# A minibinder against a Rieske domain protein

The binder covers a patch of a Rieske domain-containing protein from Pseudomonadota where loops meet neighbouring strands. The loops offer tryptophan, proline, leucine and histidine side chains, while the strands contribute several charged ones.

Target sequence: MAVKKVSIAADCRVLVELPQQGMRVLVVVDSAEVRVVNDKCRHRGGPIHLCYRDSGNVRRCPWHDRKIGRDYPSGEVCATYQRSRGLLQLVSHQPQGAPWPVRVIAPEAQAAPAYASL

Starting binder, 65 residues: QSEEEIFEIVFREVRRDFRRFIRRYSPSFSDAPDFLEYSMEELLRKYPARIARRVIKRLLKEFGL

Here is the predicted structure of the unmutated complex.
Amino acid sequence: MAVKKVSIAADCRVLVELPQQGMRVLVVVDSAEVRVVNDKCRHRGGPIHLCYRDSGNVRRCPWHDRKIGRDYPSGEVCATYQRSRGLLQLVSHQPQGAPWPVRVIAPEAQAAPAYASL
Amino acid sequence: QSEEEIFEIVFREVRRDFRRFIRRYSPSFSDAPDFLEYSMEELLRKYPARIARRVIKRLLKEFGL
Repeated sequence: MAVKKVSIAADCRVLVELPQQGMRVLVVVDSAEVRVVNDKCRHRGGPIHLCYRDSGNVRRCPWHDRKIGRDYPSGEVCATYQRSRGLLQLVSHQPQGAPWPVRVIAPEAQAAPAYASL
Repeated sequence: QSEEEIFEIVFREVRRDFRRFIRRYSPSFSDAPDFLEYSMEELLRKYPARIARRVIKRLLKEFGL
């Protein structure tokens, strides 16, 4: 069991690479909750954290345009966030010496407002 | 510069870098998706999302990914 701590603001996201499991996990911290989800599209592993919204406001993987209906929770990483300290704690069961890189990434890009003409 | 000109320049450069990456590091293509993920993040920092997606989709199609 390994622990990493990351200083982040709320409304940020963190990517966790798990090479030993062939996985990438996305941790989303927003005002209401912390979510831990699979970042690989079920089709061929495209990056969910780079999803876009089409003209019908449907989230799609940018590689093959597959619809991303709901998040797929991941049990490979446990995340807790101390809002008063801006501190994210990540826990994962990794083999001794196995790397599991962590990086902070920007919030999800927003689609143009659907009602801009109003 | 038109969007088509920008796309062609960027696509050629990313394709060249991707071919070098495959040649150097991965006889099995196992790391190709990670390279393309990093490439797309870099492209999104520099170019409109439409261009970045188009470049990556063209590469995926060309390399059977």

The binder has three helices and meets the target through helix 2, helix 3 and its C-terminal tail. All structures and binding outcomes here come from computation, and none from experiment. Each round makes substitutions in the parent, the best design so far, and is judged against it.

## Helix 2 and the surface around target H49

Round 1 makes E41L. Binder E41 hydrogen-bonds to target H49, rests against L50 and forms a salt bridge with R103. The predicted effect is strongly negative, and the variant cannot be placed reliably on the target. Leucine might still suit L50, but it offers neither a hydrogen bond nor a charge, which probably explains the loss.

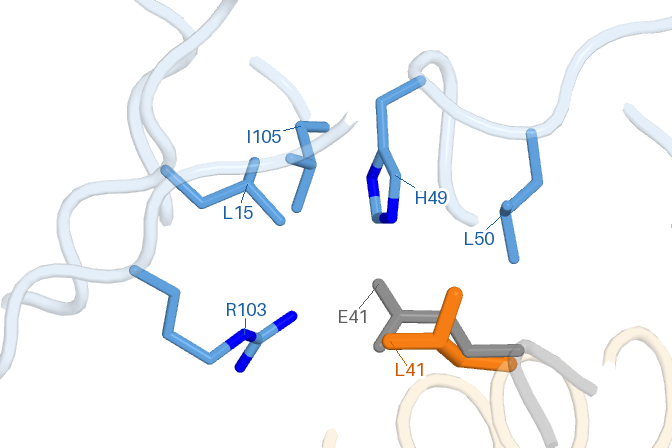
E41L near target H49, L50 and R103, with the old side chain gray, the new one orange and target residues blue. Each close-up shows one of several predicted models, with close polar atoms joined by dashes; the text goes by what most predictions agree on, which may be fewer bonds.

Round 2 tries E41K, replacing the same link to target H49, L50 and R103. Here the predicted effect is negative, again without a dependable binding mode. Lysine would bring a positive charge close to R103. Together, the two rounds suggest that this site needs an acidic hydrogen-bond acceptor.

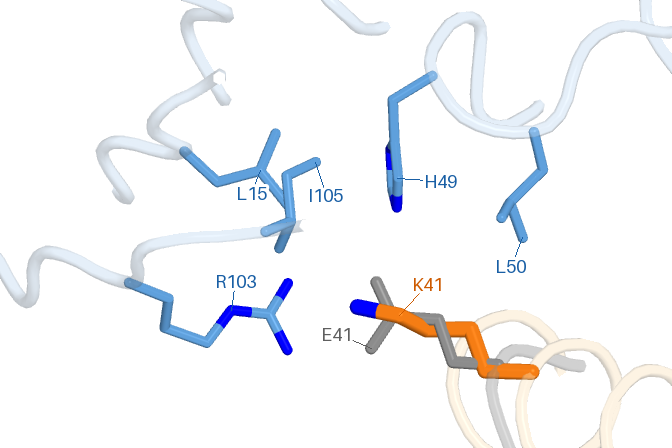
E41K beside target H49, L50 and R103.

Round 3 moves a turn back with E37P. Binder E37 lies against target R24, P47 and H49, hydrogen-bonds to H49 and pairs with R103, though it is also near the like-charged E17. The substitution has a large negative predicted effect and leaves the placement uncertain. Proline lacks a backbone amide hydrogen and likely distorts helix 2 where it meets the target.

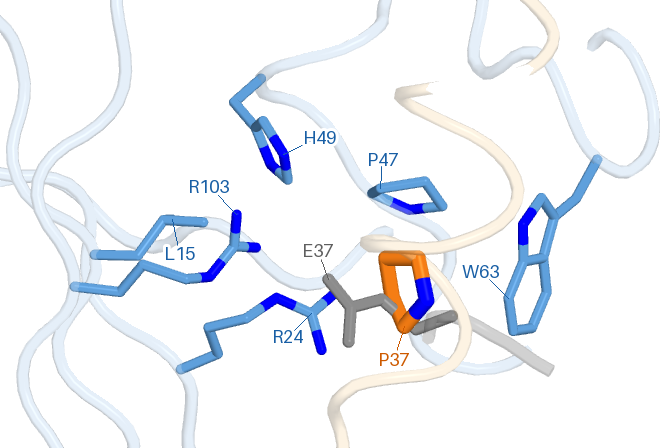
E37P among target R24, P47, H49 and R103.

Round 4 makes S30Q, early in helix 2, where the serine has no lasting contact with the target. The predicted effect is positive, and S30Q is carried forward. Glutamine makes no consistent contact either, and binder Y38 loses its hydrogen bond to target R103. The contacts do not explain the gain, though glutamine is generally more at home in a helix than serine.

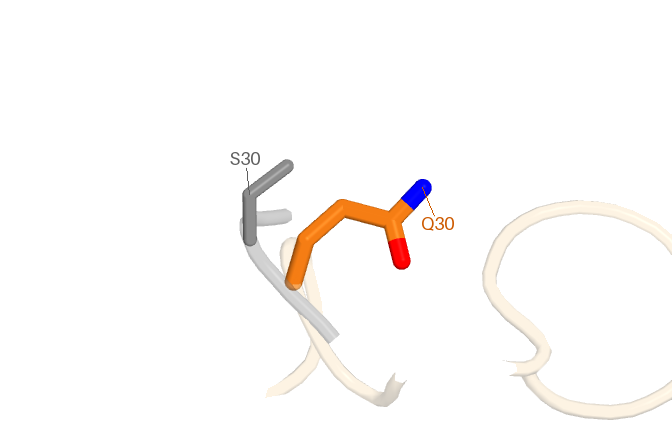
S30Q, with no target residue near enough to draw.

Round 5 combines E37D and Y38A. Binder E37 reaches target R24, P47, H49 and R103, while Y38 leans on R103. For the pair, the predicted effect is strongly negative. D37 keeps only a salt bridge with target R24, and A38 makes no regular contact. The shorter side chains probably leave too much of this surface uncovered, but their shares of the loss cannot be separated.

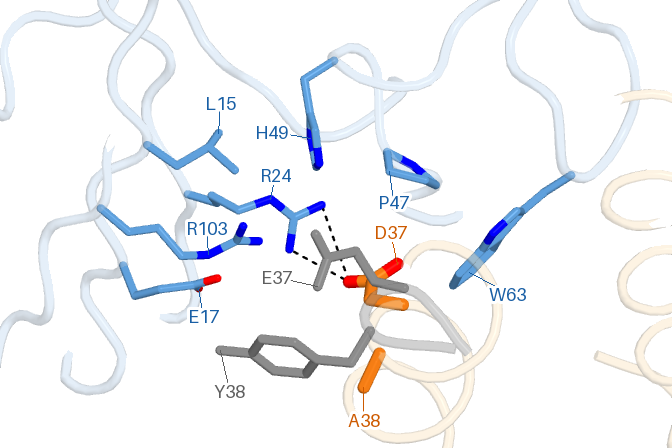
E37D and Y38A near target R24, P47, H49 and R103.

## The nonpolar patch, the binder's loops and helix 1

Round 6 pairs M40W with L65G. Binder M40 sits against target L50 and P62, and the terminal L65 hydrogen-bonds through its backbone to target R44 and H64. A large negative predicted effect follows, with no well-defined complex. Tryptophan may be too bulky for the space that methionine fills, and glycine may loosen the tail. Either could be responsible.

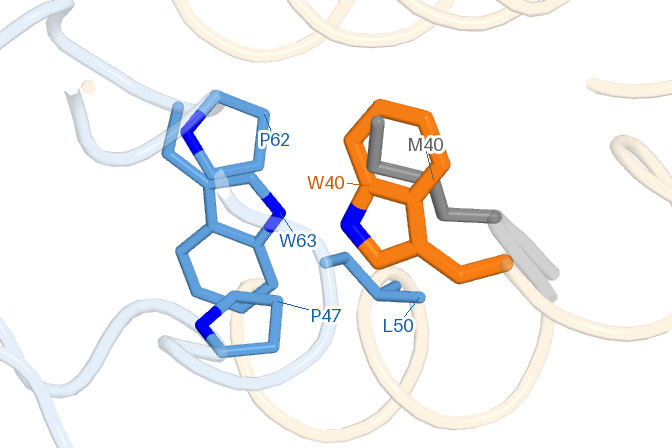
M40W, laid onto the parent's pose, near target P47, L50, P62 and W63.

Round 7 makes R19K in helix 1, at a residue with no persistent target contact. The predicted effect is neutral, and the parent stays. Lysine also remains off the interface, so exchanging one positive side chain for another probably changes little that the target encounters.

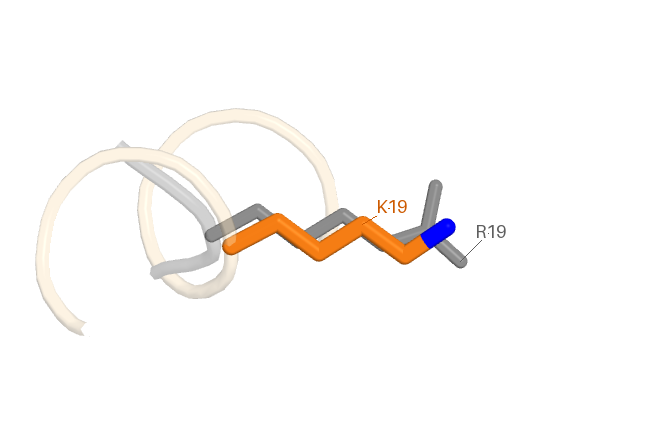
R19K, with no target residue within drawing range.

Round 8 joins L44Y to G64A. Binder L44, late in helix 2, contacts target L50, while G64 in the tail only grazes target R44. Their combined predicted effect is negative. Y44 still meets L50, A64 still brushes R44, and binder D34 gains a salt bridge with target K40. However, binder E41 loses its contact with L50 and its salt bridge with R103. The larger ring may disturb E41, although G64A could also contribute.

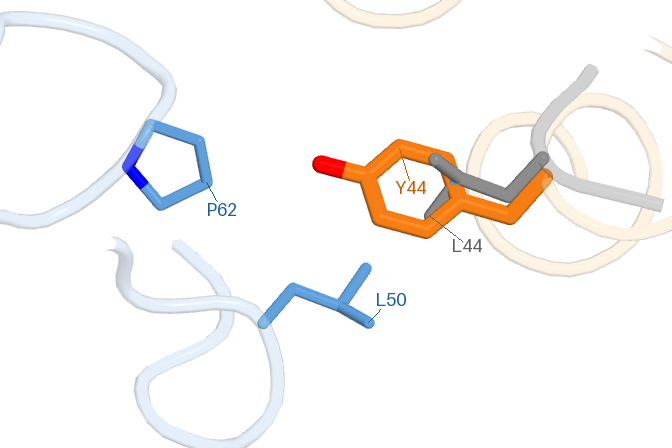
L44Y next to target L50 and P62.

Round 9 makes P48V in the loop between helices 2 and 3, where the proline has no stable hold on the target. The predicted effect is sharply negative, and the binder's position becomes uncertain. Lost contacts cannot account for this. Proline restricts the backbone, so it may shape the turn that aligns the two binding helices.

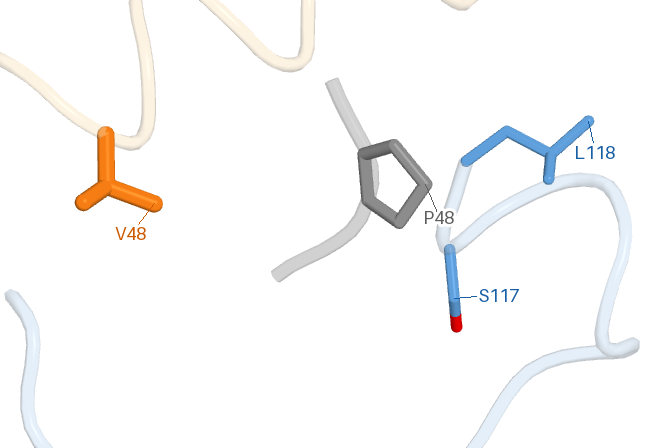
P48V, superposed on the parent's pose, near target S117 and L118.

Round 10 tests L65F in the tail, whose backbone bonds to target R44 and H64. The predicted effect comes out negative. F65 keeps the hydrogen bond to H64 but loses the one to R44. Although these bonds belong to the backbone, the side chain plausibly helps position them, and an aromatic ring may fit less well than leucine.

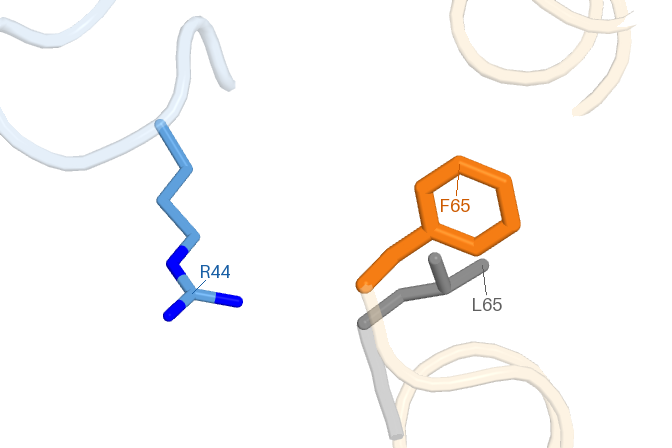
L65F alongside target R44.

Round 11 puts L65D at the same attachment to target R44 and H64. This time the predicted effect is strongly negative, and no trustworthy pose emerges. An acid might seem a natural partner for R44, but the results at this position suggest that leucine's shape and nonpolar character matter more for seating the tail.

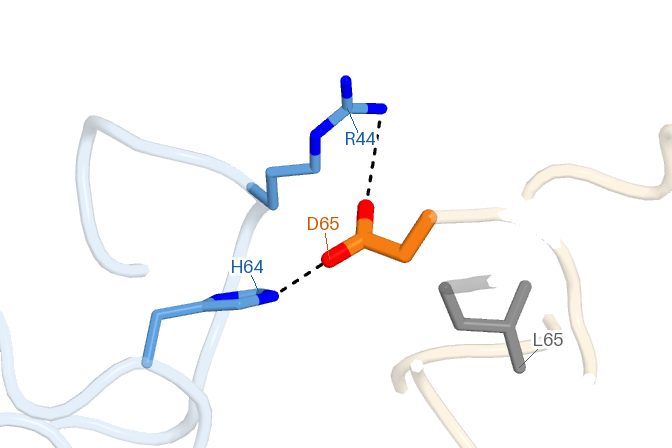
L65D with target R44 and H64.

Round 12 returns to the connecting loop with P48A, replacing the proline that makes no regular target contact. The predicted effect is negative by a wide margin, and the complex is poorly defined. Since small alanine fares as badly as branched valine, the likely problem is the loss of proline's backbone restraint.

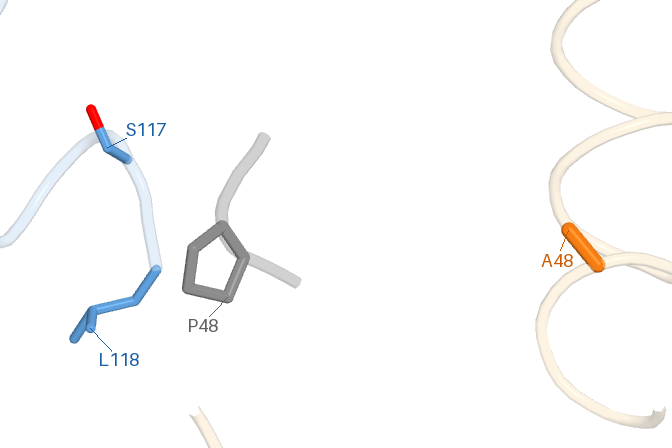
P48A, overlaid on the parent's pose, near target S117 and L118.

## Helices 2 and 3 around target W63

Round 13 combines E37V and L59I. Binder E37 still contacts target R24, P47, H49 and R103 and lies near E17, whereas L59 in helix 3 has no consistent partner on the target. The predicted effect is positive, and both substitutions enter the parent. V37 nestles against target P47 and W63, I59 stays off the interface, and binder Y38 gains hydrogen bonds to target E17 and R103. Valine may help by adding nonpolar contact and removing repulsion with E17, without proline's backbone disruption or aspartate's charge. Neither substitution is tested alone, so the credit belongs to the pair.

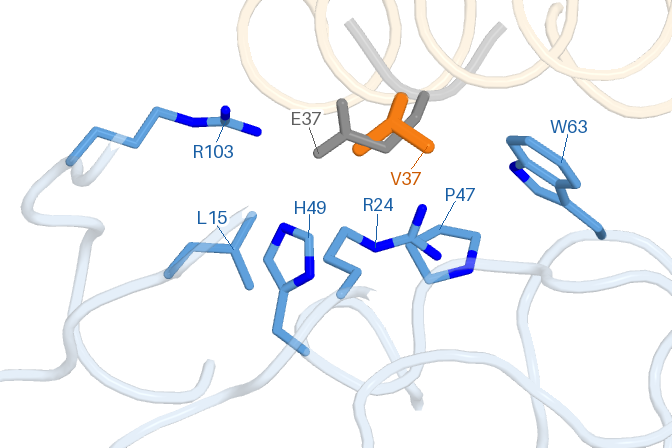
E37V among target R24, P47, H49, W63 and R103.

Round 14 makes L60P and L65Q. Binder L60 rests on target W63, and the L65 backbone bonds to target R44 and H64. Together they have a large negative predicted effect, with no reliable placement. Proline probably breaks the end of helix 3, and glutamine may unseat the tail, but this round cannot tell the two apart.

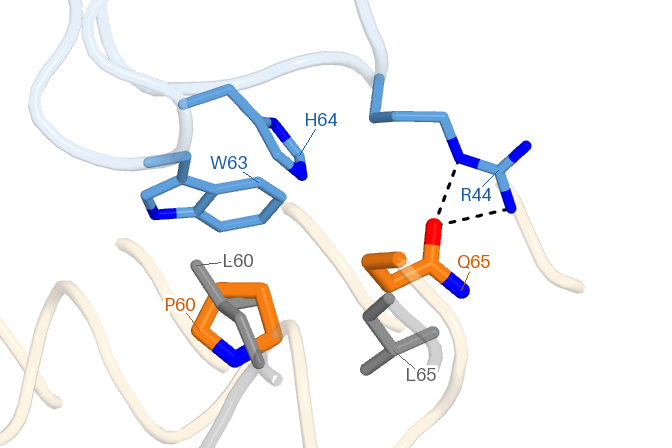
L60P and L65Q near target R44, W63 and H64.

Round 15 tries L60K alone, replacing that leucine against target W63. The predicted effect is again strongly negative, and the binding mode is unresolved. Lysine is compatible with a helix, so the likely cost is putting a charge where leucine covers the indole ring. The position appears to need both an intact helix and a nonpolar side chain.

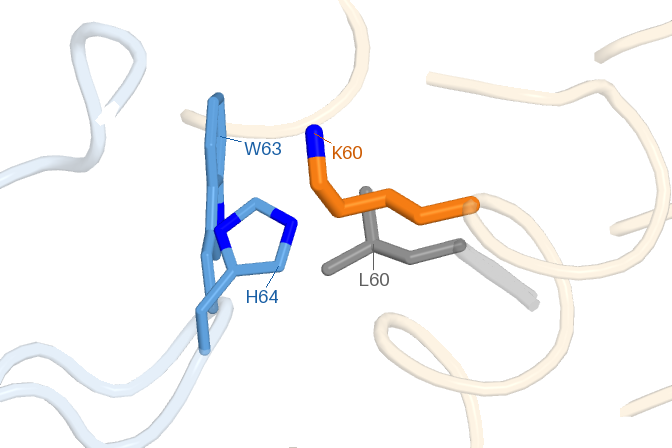
L60K beside target W63 and H64.

Round 16 makes P33N in helix 2, where the proline lies against target W63. The predicted effect is positive, and this variant becomes the parent. N33 hydrogen-bonds to W63, and binder M40 now reaches the same tryptophan. In exchange, binder Y38 loses its hydrogen bonds to target E17 and R103, L44 leaves target L50, and D34 comes near the like-charged E17. The improved hold on W63 seems to outweigh these costs.

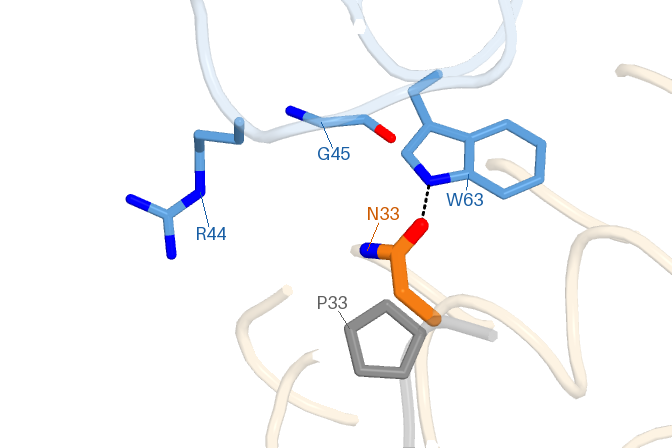
P33N near target R44, G45 and W63.

Round 17 makes I56L in helix 3, another residue in contact with target W63. Although the two side chains are isomers, the predicted effect is strongly negative. The binder shifts, L56 makes no lasting target contact, and binder M40 and R53 both lose target P62. Binder Y38 regains a hydrogen bond to target E17 and D34 moves away from that acid, evidently without compensating. Isoleucine's branch close to the backbone probably gives a fit against W63 that leucine cannot reproduce.

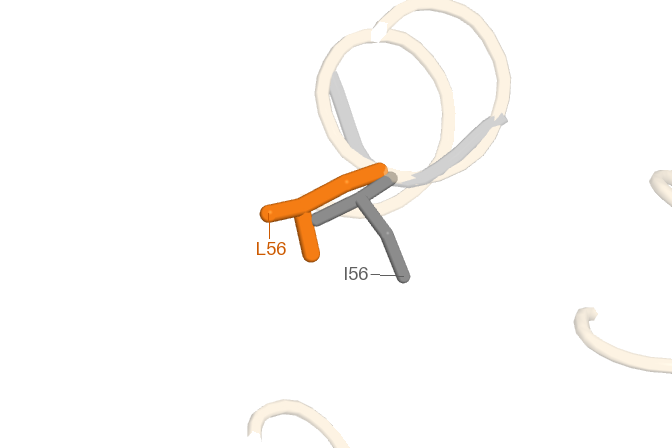
I56L, with the parent laid onto the new pose and no target residue close enough to draw.

## The resulting interface

The best design overall comes from round 16 and carries S30Q, P33N, E37V and L59I. Its predicted binding is far better than that of the starting binder, and its interface is modelled with confidence. In this complex, binder Q30 also touches target G22, and binder P48 touches target L118.

Final sequence: QSEEEIFEIVFREVRRDFRRFIRRYSPSFQDANDFLVYSMEELLRKYPARIARRVIKRILKEFGL

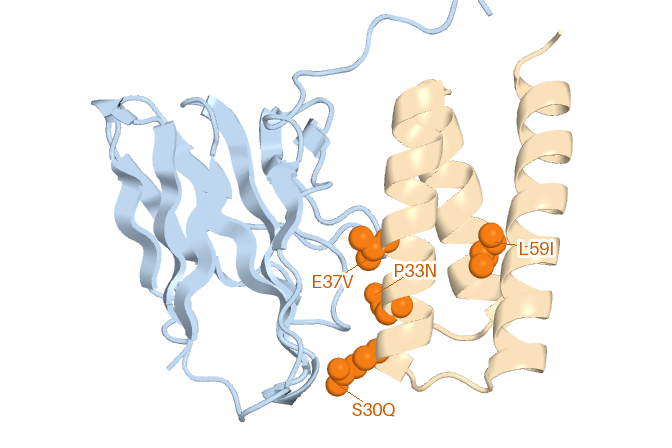
The whole final complex, with the target pale blue, the binder pale orange and side chains that differ from the start as orange spheres.

The predictions favor a mostly nonpolar enclosure around target W63, formed by binder L36, V37, M40, I56 and L60, with a hydrogen bond from N33 at its edge. Shape appears to matter as much as hydrophobicity, with isoleucine preferred at 56 and leucine at 60. Binder M40 extends this cover to target L50 and P62, and R53 lies against target Y52 and P62.

On the polar side, the predictions favor glutamate at binder position 41, facing target H49 and R103. Binder D34 pairs with target R24 and K57 with target D65, though neither position is varied. Proline is preferred at 48, probably to shape the turn, leucine at 65, where the backbone meets target R44 and H64, and glutamine over serine at 30.

The changes to avoid, on these predictions, are removing the acid at binder position 41, replacing P48, exchanging I56 for leucine, putting a positive charge at 60, and altering the terminal leucine. Proline within the binding helices at 37 or 60 is also disfavored. Larger aromatics at 40 or 44 and the shortening of 37 and 38 deserve caution, although that evidence comes only from paired substitutions.